# Minibinder variants against a bacterial plasmid stabilization protein

The target was a bacterial plasmid stabilization protein.

Target sequence: MKYNIELAQEAAADVDELFYADKKLLARILKKIESLADNPREGKALTGNHKGEFSLRVGAYRIVYELNTSGHIIFILTIKHRKHVY

Starting binder sequence: MVESLLAALRERRALIAPDDESPHLRELWGSYSEAIAFVERHPEEVERELERYRANGGSSEAGRRFHAILAAIADDPAFRYPAFLILMAFQ

Backbone model:
């Protein structure tokens, strides 16, 4: 059963920024997002204040999304560069 | 064009409960409602601007122009996101 993909406002802005910064990487990210429609729980489930959200990595970027099973929705919240903490 | 656009927007909103536990999804539901109301109030303007968007190749720049014009008609800079939803439903 395929899920419908929606982009939150911040994620839509993130995509626009990526389009100008690295179109090839954006294409990889969008393709990975499309694959979530067939495997919505692929990402790592987050905990704490982010319970109910999932994180999926594509290169140096993280895709954070929320899953709504009753509506079959994958709601992409952000697409941000993974910062080096160390 | 407007009728099929409204049907698409309403269908997408219907996947979301208006009182969903997720604040993110409640906000999305509200943004769809704003988009639907705008299309109902400004059908000719929306149709014109969507045709302009398509005629300009559907580029990212054409999309930003579409968002800006609809936000100006709405007299609300925050309307950029409902405008984005309209554009996505058109495609």
């Amino acid at each position: 059963m395929k899920y419908n993909i929606e982009l939150a406002q911040e994620a839509a802005a993130d995509v626009d920024e990526l389009f100008y910064a690295d179109k090839k990487l954006l294409a990889r990210i969008l393709k990975k997002i499309e694959s979530l429609a067939d495997n919505p729980r692929e990402g790592k489930a987050l905990t704490g204040n982010h319970k109910g959200e999932f994180s999926l990595r594509v290169g140096a970027y993280r895709i954070v999304y929320e899953l709504n099973t009753s509506g079959h929705i994958i709601f992409i919240l952000t697409i941000k560069h993974r910062k080096h903490v160390y | 064009m407007v009728e099929s656009l409204l049907a698409a927007l309403r269908e997408r909103r219907a996947l979301i409960a208006p009182d969903d536990e997720s604040p993110h999804l409640r906000e999305l539901w509200g943004s769809y409602s704003e988009a639907i109301a705008f299309v109902e109030r400004h059908p000719e303007e929306v149709e014109r601007e969507l045709e302009r968007y398509r005629a300009n190749g559907g580029s990212s720049e054409a999309g930003r122009r579409f968002h800006a014009i609809l936000a100006a008609i709405a007299d609300d800079p925050a309307f950029r996101y409902p405008a984005f939803l309209i554009l996505m439903a058109f495609q």

All the structures and outcomes described here were computed from models of the binding interface, and none was measured.

## Helices 2, 4 and 5

The first design combined L25K and R64E, and predicted affinity fell far below that of the starting sequence, which was the initial reference. In that reference, Leu25 on binder helix 2 lay against target Asn68 and Phe75. Arg64, on helix 4, formed a salt bridge with target Asp16 and both hydrogen-bonded to and rested on target Tyr20. The variant could not be placed reliably on the target. A lysine against an aromatic face and a glutamate near an aspartate were both plausible liabilities, but their effects could not be separated.

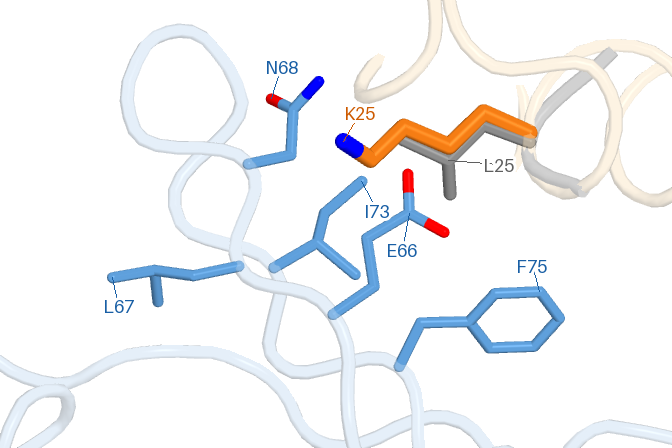
L25K is laid onto the earlier design's pose, with the old side chain in gray, the new one in orange and target residues, including Asn68 and Phe75, in blue. Here and below, any dashes link polar atoms that lie close in one sampled model; some don't hold up in repeat predictions, and the text doesn't count them.

L28K, made alone, was expected to hurt binding severely. Binder Leu28 sat one turn along helix 2 from Leu25, touching target Glu6 and Phe75. One might imagine a lysine pairing with Glu6, but no dependable complex emerged. Leucine's nonpolar cover for Phe75 was probably worth more than any charge pair on offer.

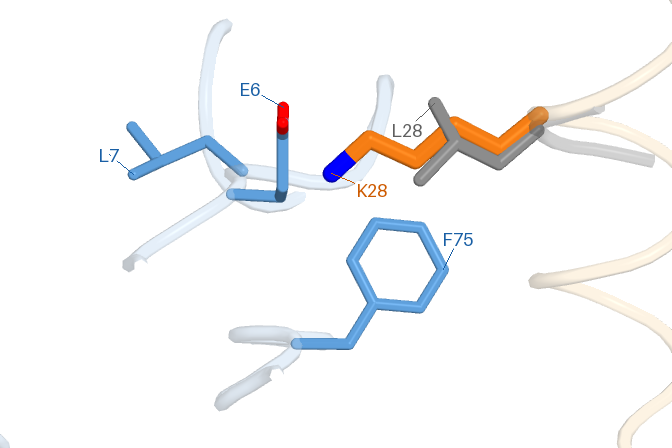
L28K is superimposed on the earlier pose beside target Glu6, Leu7 and Phe75.

Pairing R64E with Y81F was predicted to diminish binding greatly. Tyr81, on binder helix 5, had lain across target Ala8 and Gln9 and hydrogen-bonded to the backbone of Leu7. Phenylalanine kept the ring but lacked the hydroxyl for that bond, while Glu64 again reversed the charge facing target Asp16. The binding mode was uncertain, and with both edits present, the cost of losing the hydroxyl remained unknown.

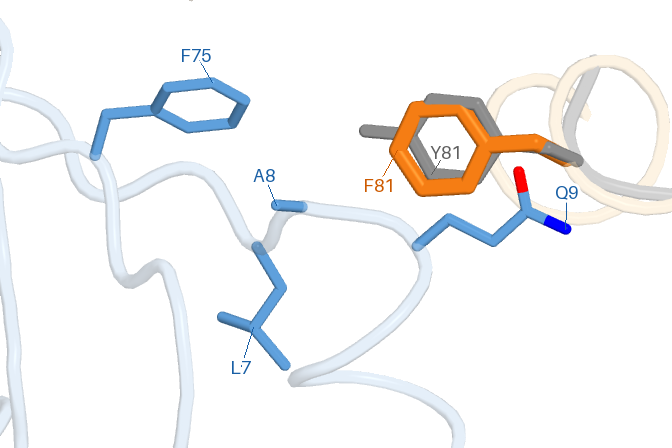
Y81F is overlaid on the earlier pose near target Leu7, Ala8 and Gln9.

## The interface margins and the surrounding scaffold

With N56A, predicted affinity increased, and this design became the reference. Position 56 lay on binder helix 3, where neither asparagine nor alanine made a lasting contact with the target. Alanine favors a helix more than asparagine does and may have steadied the fold, but the contacts did not explain the gain.

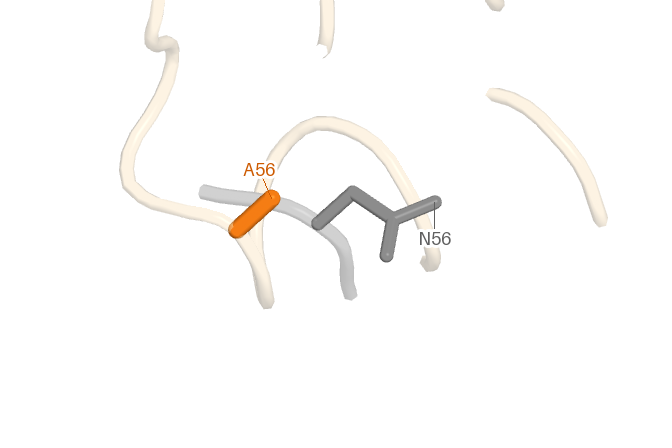
N56A is shown with no target residue close enough to be drawn.

Adding D20N and L28R to this reference lowered predicted affinity sharply. Binder Asp20, in the loop before helix 2, had hydrogen-bonded to target Asn68, and asparagine preserved its shape while removing its charge. Arginine at 28 brought a long, charged chain to the spot where leucine had met target Glu6 and Phe75. The model found no convincing placement. The earlier lysine result made Arg28 a suspect, without clearing Asn20.

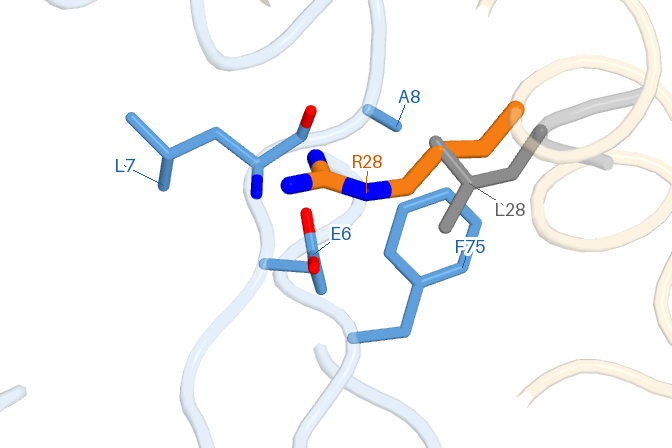
L28R is laid onto the earlier pose among target Glu6, Leu7, Ala8 and Phe75.

The design carrying R12L and R64F was expected to hurt binding badly. In the reference, Arg12 on binder helix 1 formed a salt bridge with target Glu6, which leucine could not make. Binder Arg64 lay against target Tyr20 and hydrogen-bonded to it, although its Asp16 bridge was absent from this model. Phenylalanine might have packed on Tyr20 but offered no polar group. No trustworthy pose resulted, and either arginine could have accounted for the loss.

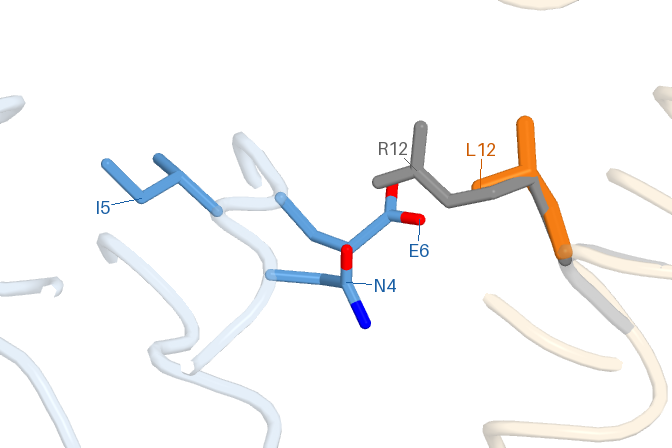
R12L is superimposed on the earlier pose next to target Asn4, Ile5 and Glu6.

D75G brought a large decrease in predicted affinity. This binder loop position had no persistent contact with the target before or after the edit, so the interface offered no direct explanation. Glycine may have loosened the loop leading toward helix 5, or the aspartate may have supported the fold from within.

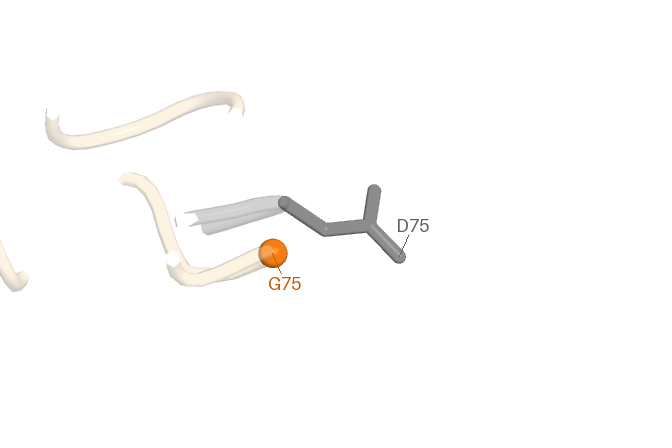
D75G is shown without target residues, none being near enough to draw.

## The surface around target Glu6, Ile73 and Phe75

L28W was predicted to diminish binding drastically. Tryptophan kept binder position 28 hydrophobic, yet the defined complex in which leucine touched target Glu6 and Phe75 gave way to an uncertain one. Nonpolar character alone was apparently insufficient, and the indole was probably too bulky for the space between helix 2 and the target's strands.

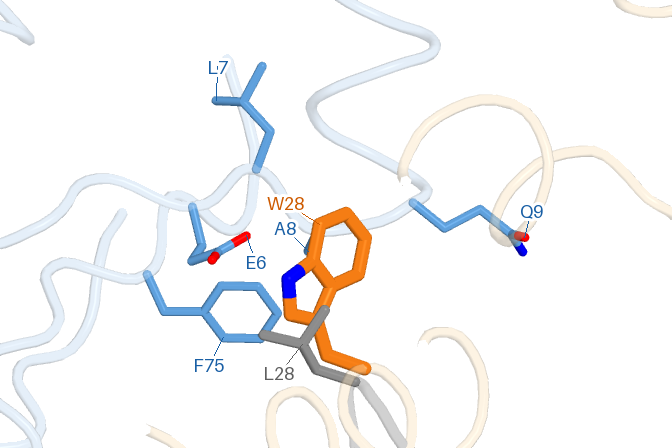
L28W is overlaid on the earlier pose with target residues including Glu6, Ala8 and Phe75.

Predicted affinity dropped steeply when D20E was combined with L28V. Glutamate lengthened the binder side chain that had reached target Asn68. Valine shortened the one that had reached Glu6 and Phe75, and its branching near the backbone is less suited to a helix. The binder could not be docked with confidence, which suggested that exact geometry mattered at one or both sites.

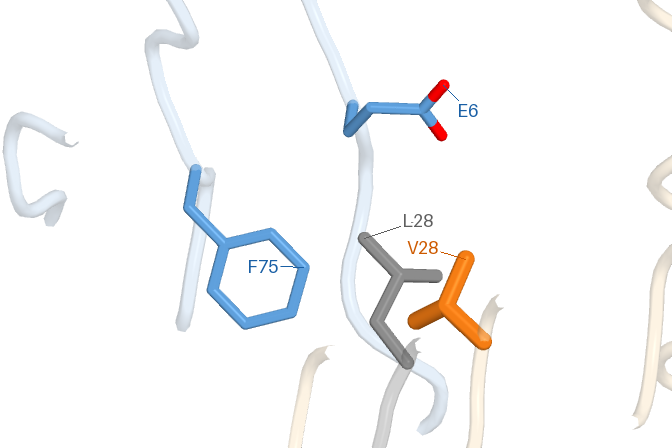
L28V is shown beside target Glu6 and Phe75.

The single edit I16Y was expected to hurt considerably. Binder Ile16, in the loop after helix 1, had made a compact aliphatic contact with target Ile73. With tyrosine there, the arrangement of the two chains was unresolved. A long, rigid ring with a polar tip may not have fitted where isoleucine did.

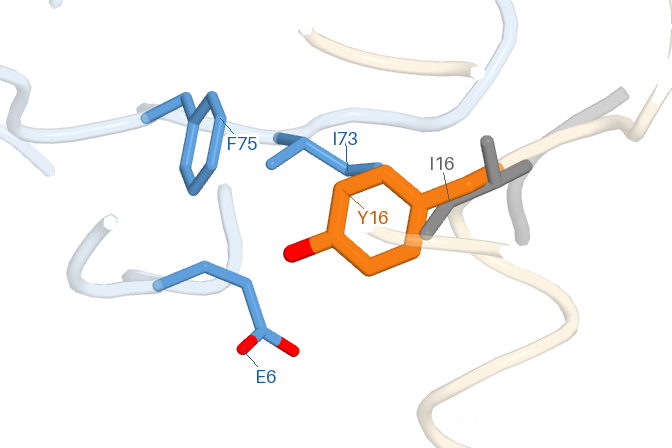
I16Y is laid onto the earlier pose near target Glu6, Ile73 and Phe75.

Y32K decreased predicted affinity by a wide margin. Tyr32, on binder helix 2, had lain along target Glu6 and hydrogen-bonded to it. Lysine offered a complementary charge but yielded no reliable complex. The likely lesson was that a flexible cation could not replace a ring that both covered the glutamate and held a hydrogen-bond donor in position.

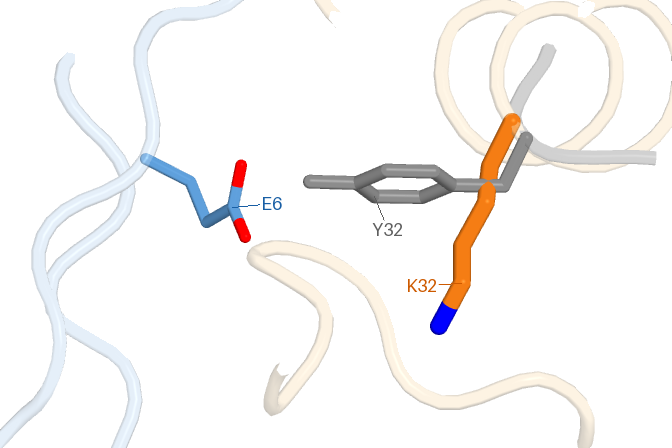
Y32K is superimposed on the earlier pose opposite target Glu6.

## The end of helix 1, its loop and the hydrophobic contacts

A14G was predicted to boost binding, and it joined N56A in the reference. Neither alanine nor glycine at this position, near the end of binder helix 1, engaged the target consistently. Elsewhere, binder Arg64 regained its salt bridge with target Asp16. Glycine may have let the binder settle a little differently, though a link to so distant a contact was only an inference.

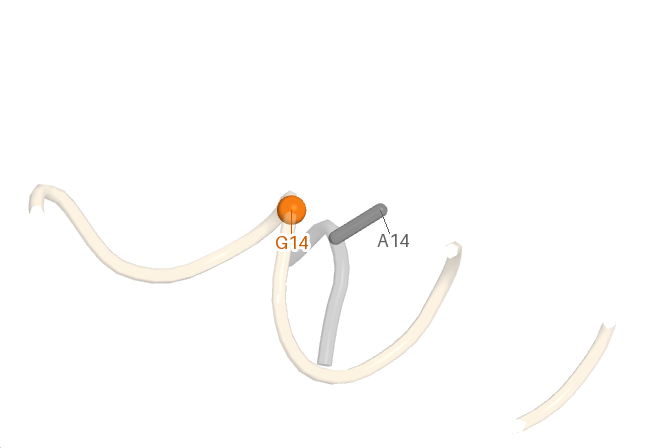
A14G is shown with no target residue within drawing range.

Together, L25Y and F84V caused a large fall in predicted affinity. Binder Tyr25 still touched target Phe75 but lost leucine's contact with Asn68. On helix 5, Phe84 had spanned target Leu7 and Ala12, whereas the smaller valine reached only Ala12. The binder shifted on the target, and its loop let go: Ile16 left target Ile73, and Asp20 and Ser22 lost their hydrogen bonds to target Asn68 and Glu66. The damage thus extended well beyond the edited positions.

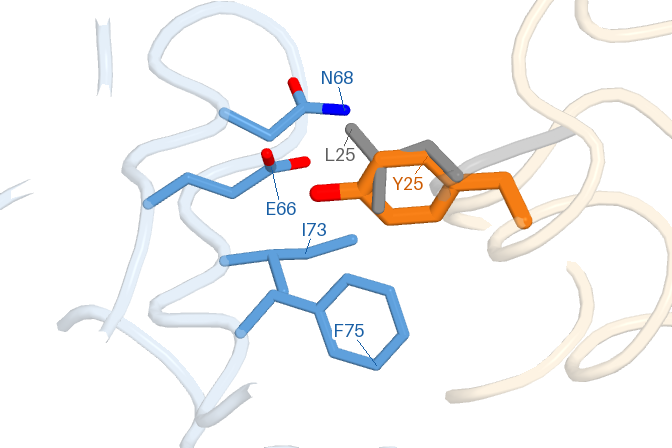
L25Y is shown among target Glu66, Asn68, Ile73 and Phe75.

L15W with D20Y was expected to hurt binding greatly. Leu15, on binder helix 1, had rested against target Ile73, while binder Asp20 had supplied the hydrogen bond to target Asn68. With large aromatics at both positions, no credible binding mode was found. Crowding or the loss of the carboxylate could have been responsible.

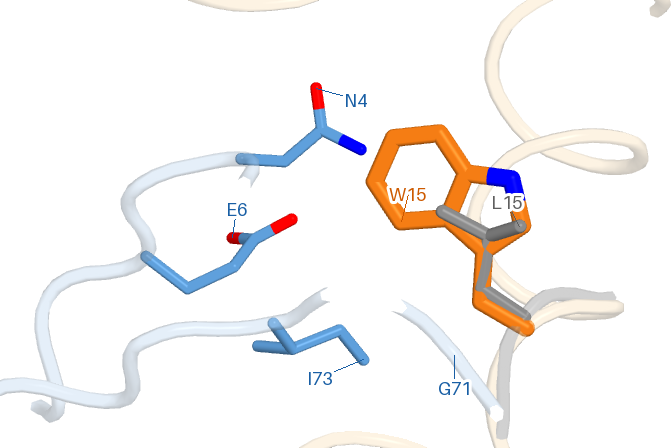
L15W is overlaid on the earlier pose beside target Asn4, Glu6, Gly71 and Ile73.

On its own, D20S was predicted to diminish binding substantially. Serine can form hydrogen bonds, but here it kept no stable contact with the target, and the bond to target Asn68 disappeared. It was probably too short, and it also lacked aspartate's charge. This isolated edit showed the importance of binder Asp20 more directly than the paired edits had.

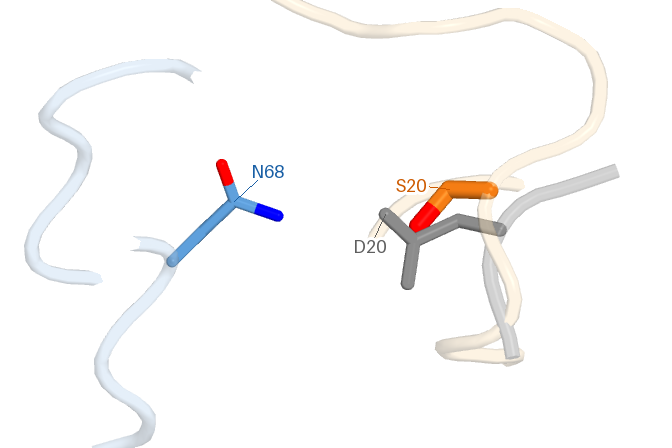
D20S is shown with target Asn68.

F84I left predicted affinity far below the reference. Isoleucine preserved the hydrophobic character of binder position 84, but the complex was no longer well defined. The shorter, branched side chain presumably could not cover target Leu7 and Ala12 as the flat phenyl ring had.

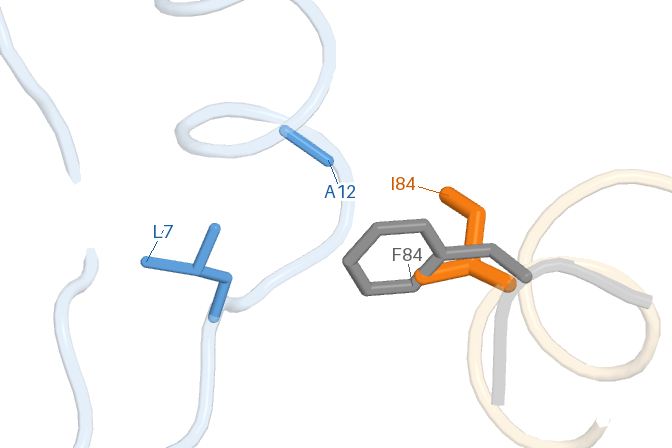
F84I is laid onto the earlier pose against target Leu7 and Ala12.

When L25Y was made alone, predicted affinity again decreased sharply. Binder Tyr25 kept leucine's contacts with target Asn68 and Phe75 and added Ile73. Binder Arg64 also gained a contact with target Phe19, and Tyr81 with target Ala12. However, the loop once more lost the packing of Ile16 and the hydrogen bonds of Asp20 and Ser22, so this edit was sufficient to detach it. The larger ring seemed to wedge the loop away, and the new packing did not compensate.

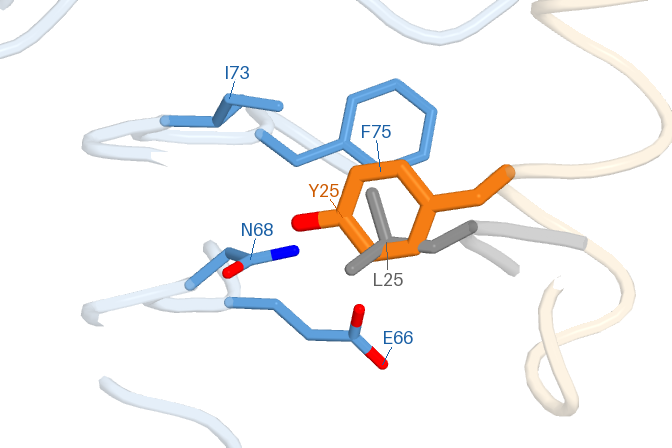
L25Y is shown next to target Glu66, Asn68, Ile73 and Phe75.

F84W was expected to hurt binding markedly. Tryptophan retained the contacts with target Leu7 and Ala12, and binder Ser60 even picked up target Tyr20, so the contacts did not account for the result. Taken with the isoleucine variant, it suggested a site closely matched to phenylalanine's size and shape.

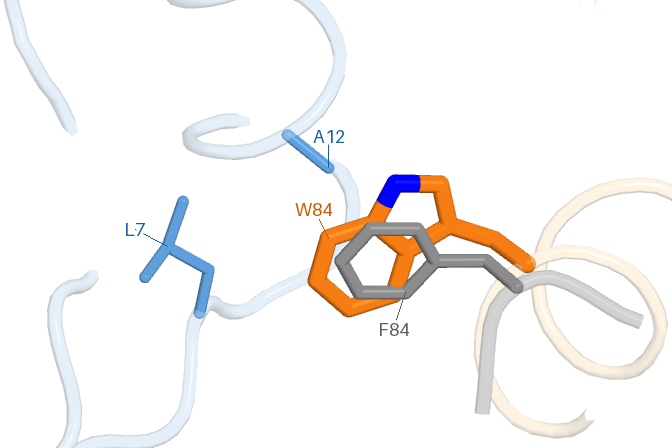
F84W is shown against target Leu7 and Ala12.

Combining L15R and S60P increased predicted affinity, and both edits entered the reference. Where binder Leu15 had touched only target Ile73, arginine kept that contact and extended to Asn4 and Gly71. Its aliphatic stem and polar tip plausibly suited this mixed surface, though it formed no salt bridge. On helix 4, Pro60 lay against target Phe19 as serine had, perhaps offering a stiffer backbone and a better nonpolar partner for the ring. Neither edit was tried alone, so the gain belonged to the pair.

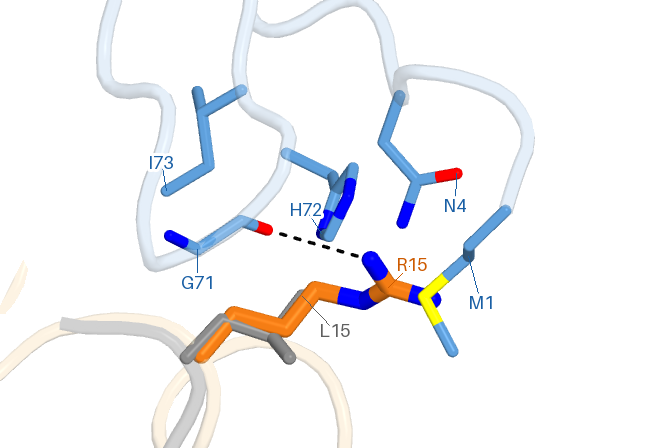
L15R is shown with target residues including Asn4, Gly71 and Ile73.

## The whole interface

The highest-ranked design carried A14G, L15R, N56A and S60P. Its predicted affinity was far above that of the start, and its interface was modelled with confidence.

Final binder sequence: MVESLLAALRERRGRIAPDDESPHLRELWGSYSEAIAFVERHPEEVERELERYRAAGGSPEAGRRFHAILAAIADDPAFRYPAFLILMAFQ

Most of the starting contacts persisted. Binder His24 now hydrogen-bonded to target Glu66 while still lying against Phe75 and Leu77, and binder Glu61 added a hydrogen bond to target Tyr20.

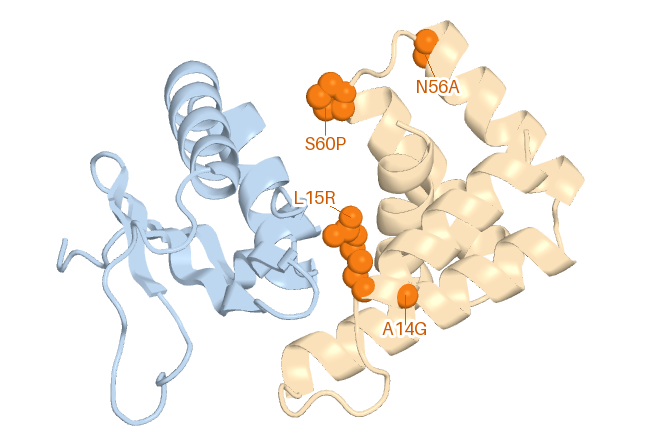
The whole final complex is shown with the target in pale blue, the binder in pale orange and the side chains that differ from the start as orange spheres.

Against the target's strands, the predictions favored medium-sized aliphatic side chains on the binder: Ile16 on target Ile73, and Leu25 and Leu28 around target Phe75. Beside them, the best design kept well-placed polar groups, with binder Asp20 meeting target Asn68, Tyr32 meeting Glu6, and the unedited Ser22 and His24 meeting Glu66. Toward the target's helix, the predictions favored binder Phe84 over target Leu7 and Ala12. Binder Tyr81 bonded to the backbone of target Leu7, and binder Arg64 engaged target Asp16 and Tyr20, although these two were only changed in pairs with other edits. The same caution applied to the favored Arg15 and Pro60.

The models disfavored charge or extra bulk at binder position 28, tyrosine at 16 or 25, serine at 20, lysine at 32, and either a smaller or a larger residue at 84. Away from the interface, they preferred Gly14 and Ala56 and penalized Gly75. Overall, they favored a close fit that kept the loop before helix 2 seated on the target, even over variants that made new contacts elsewhere.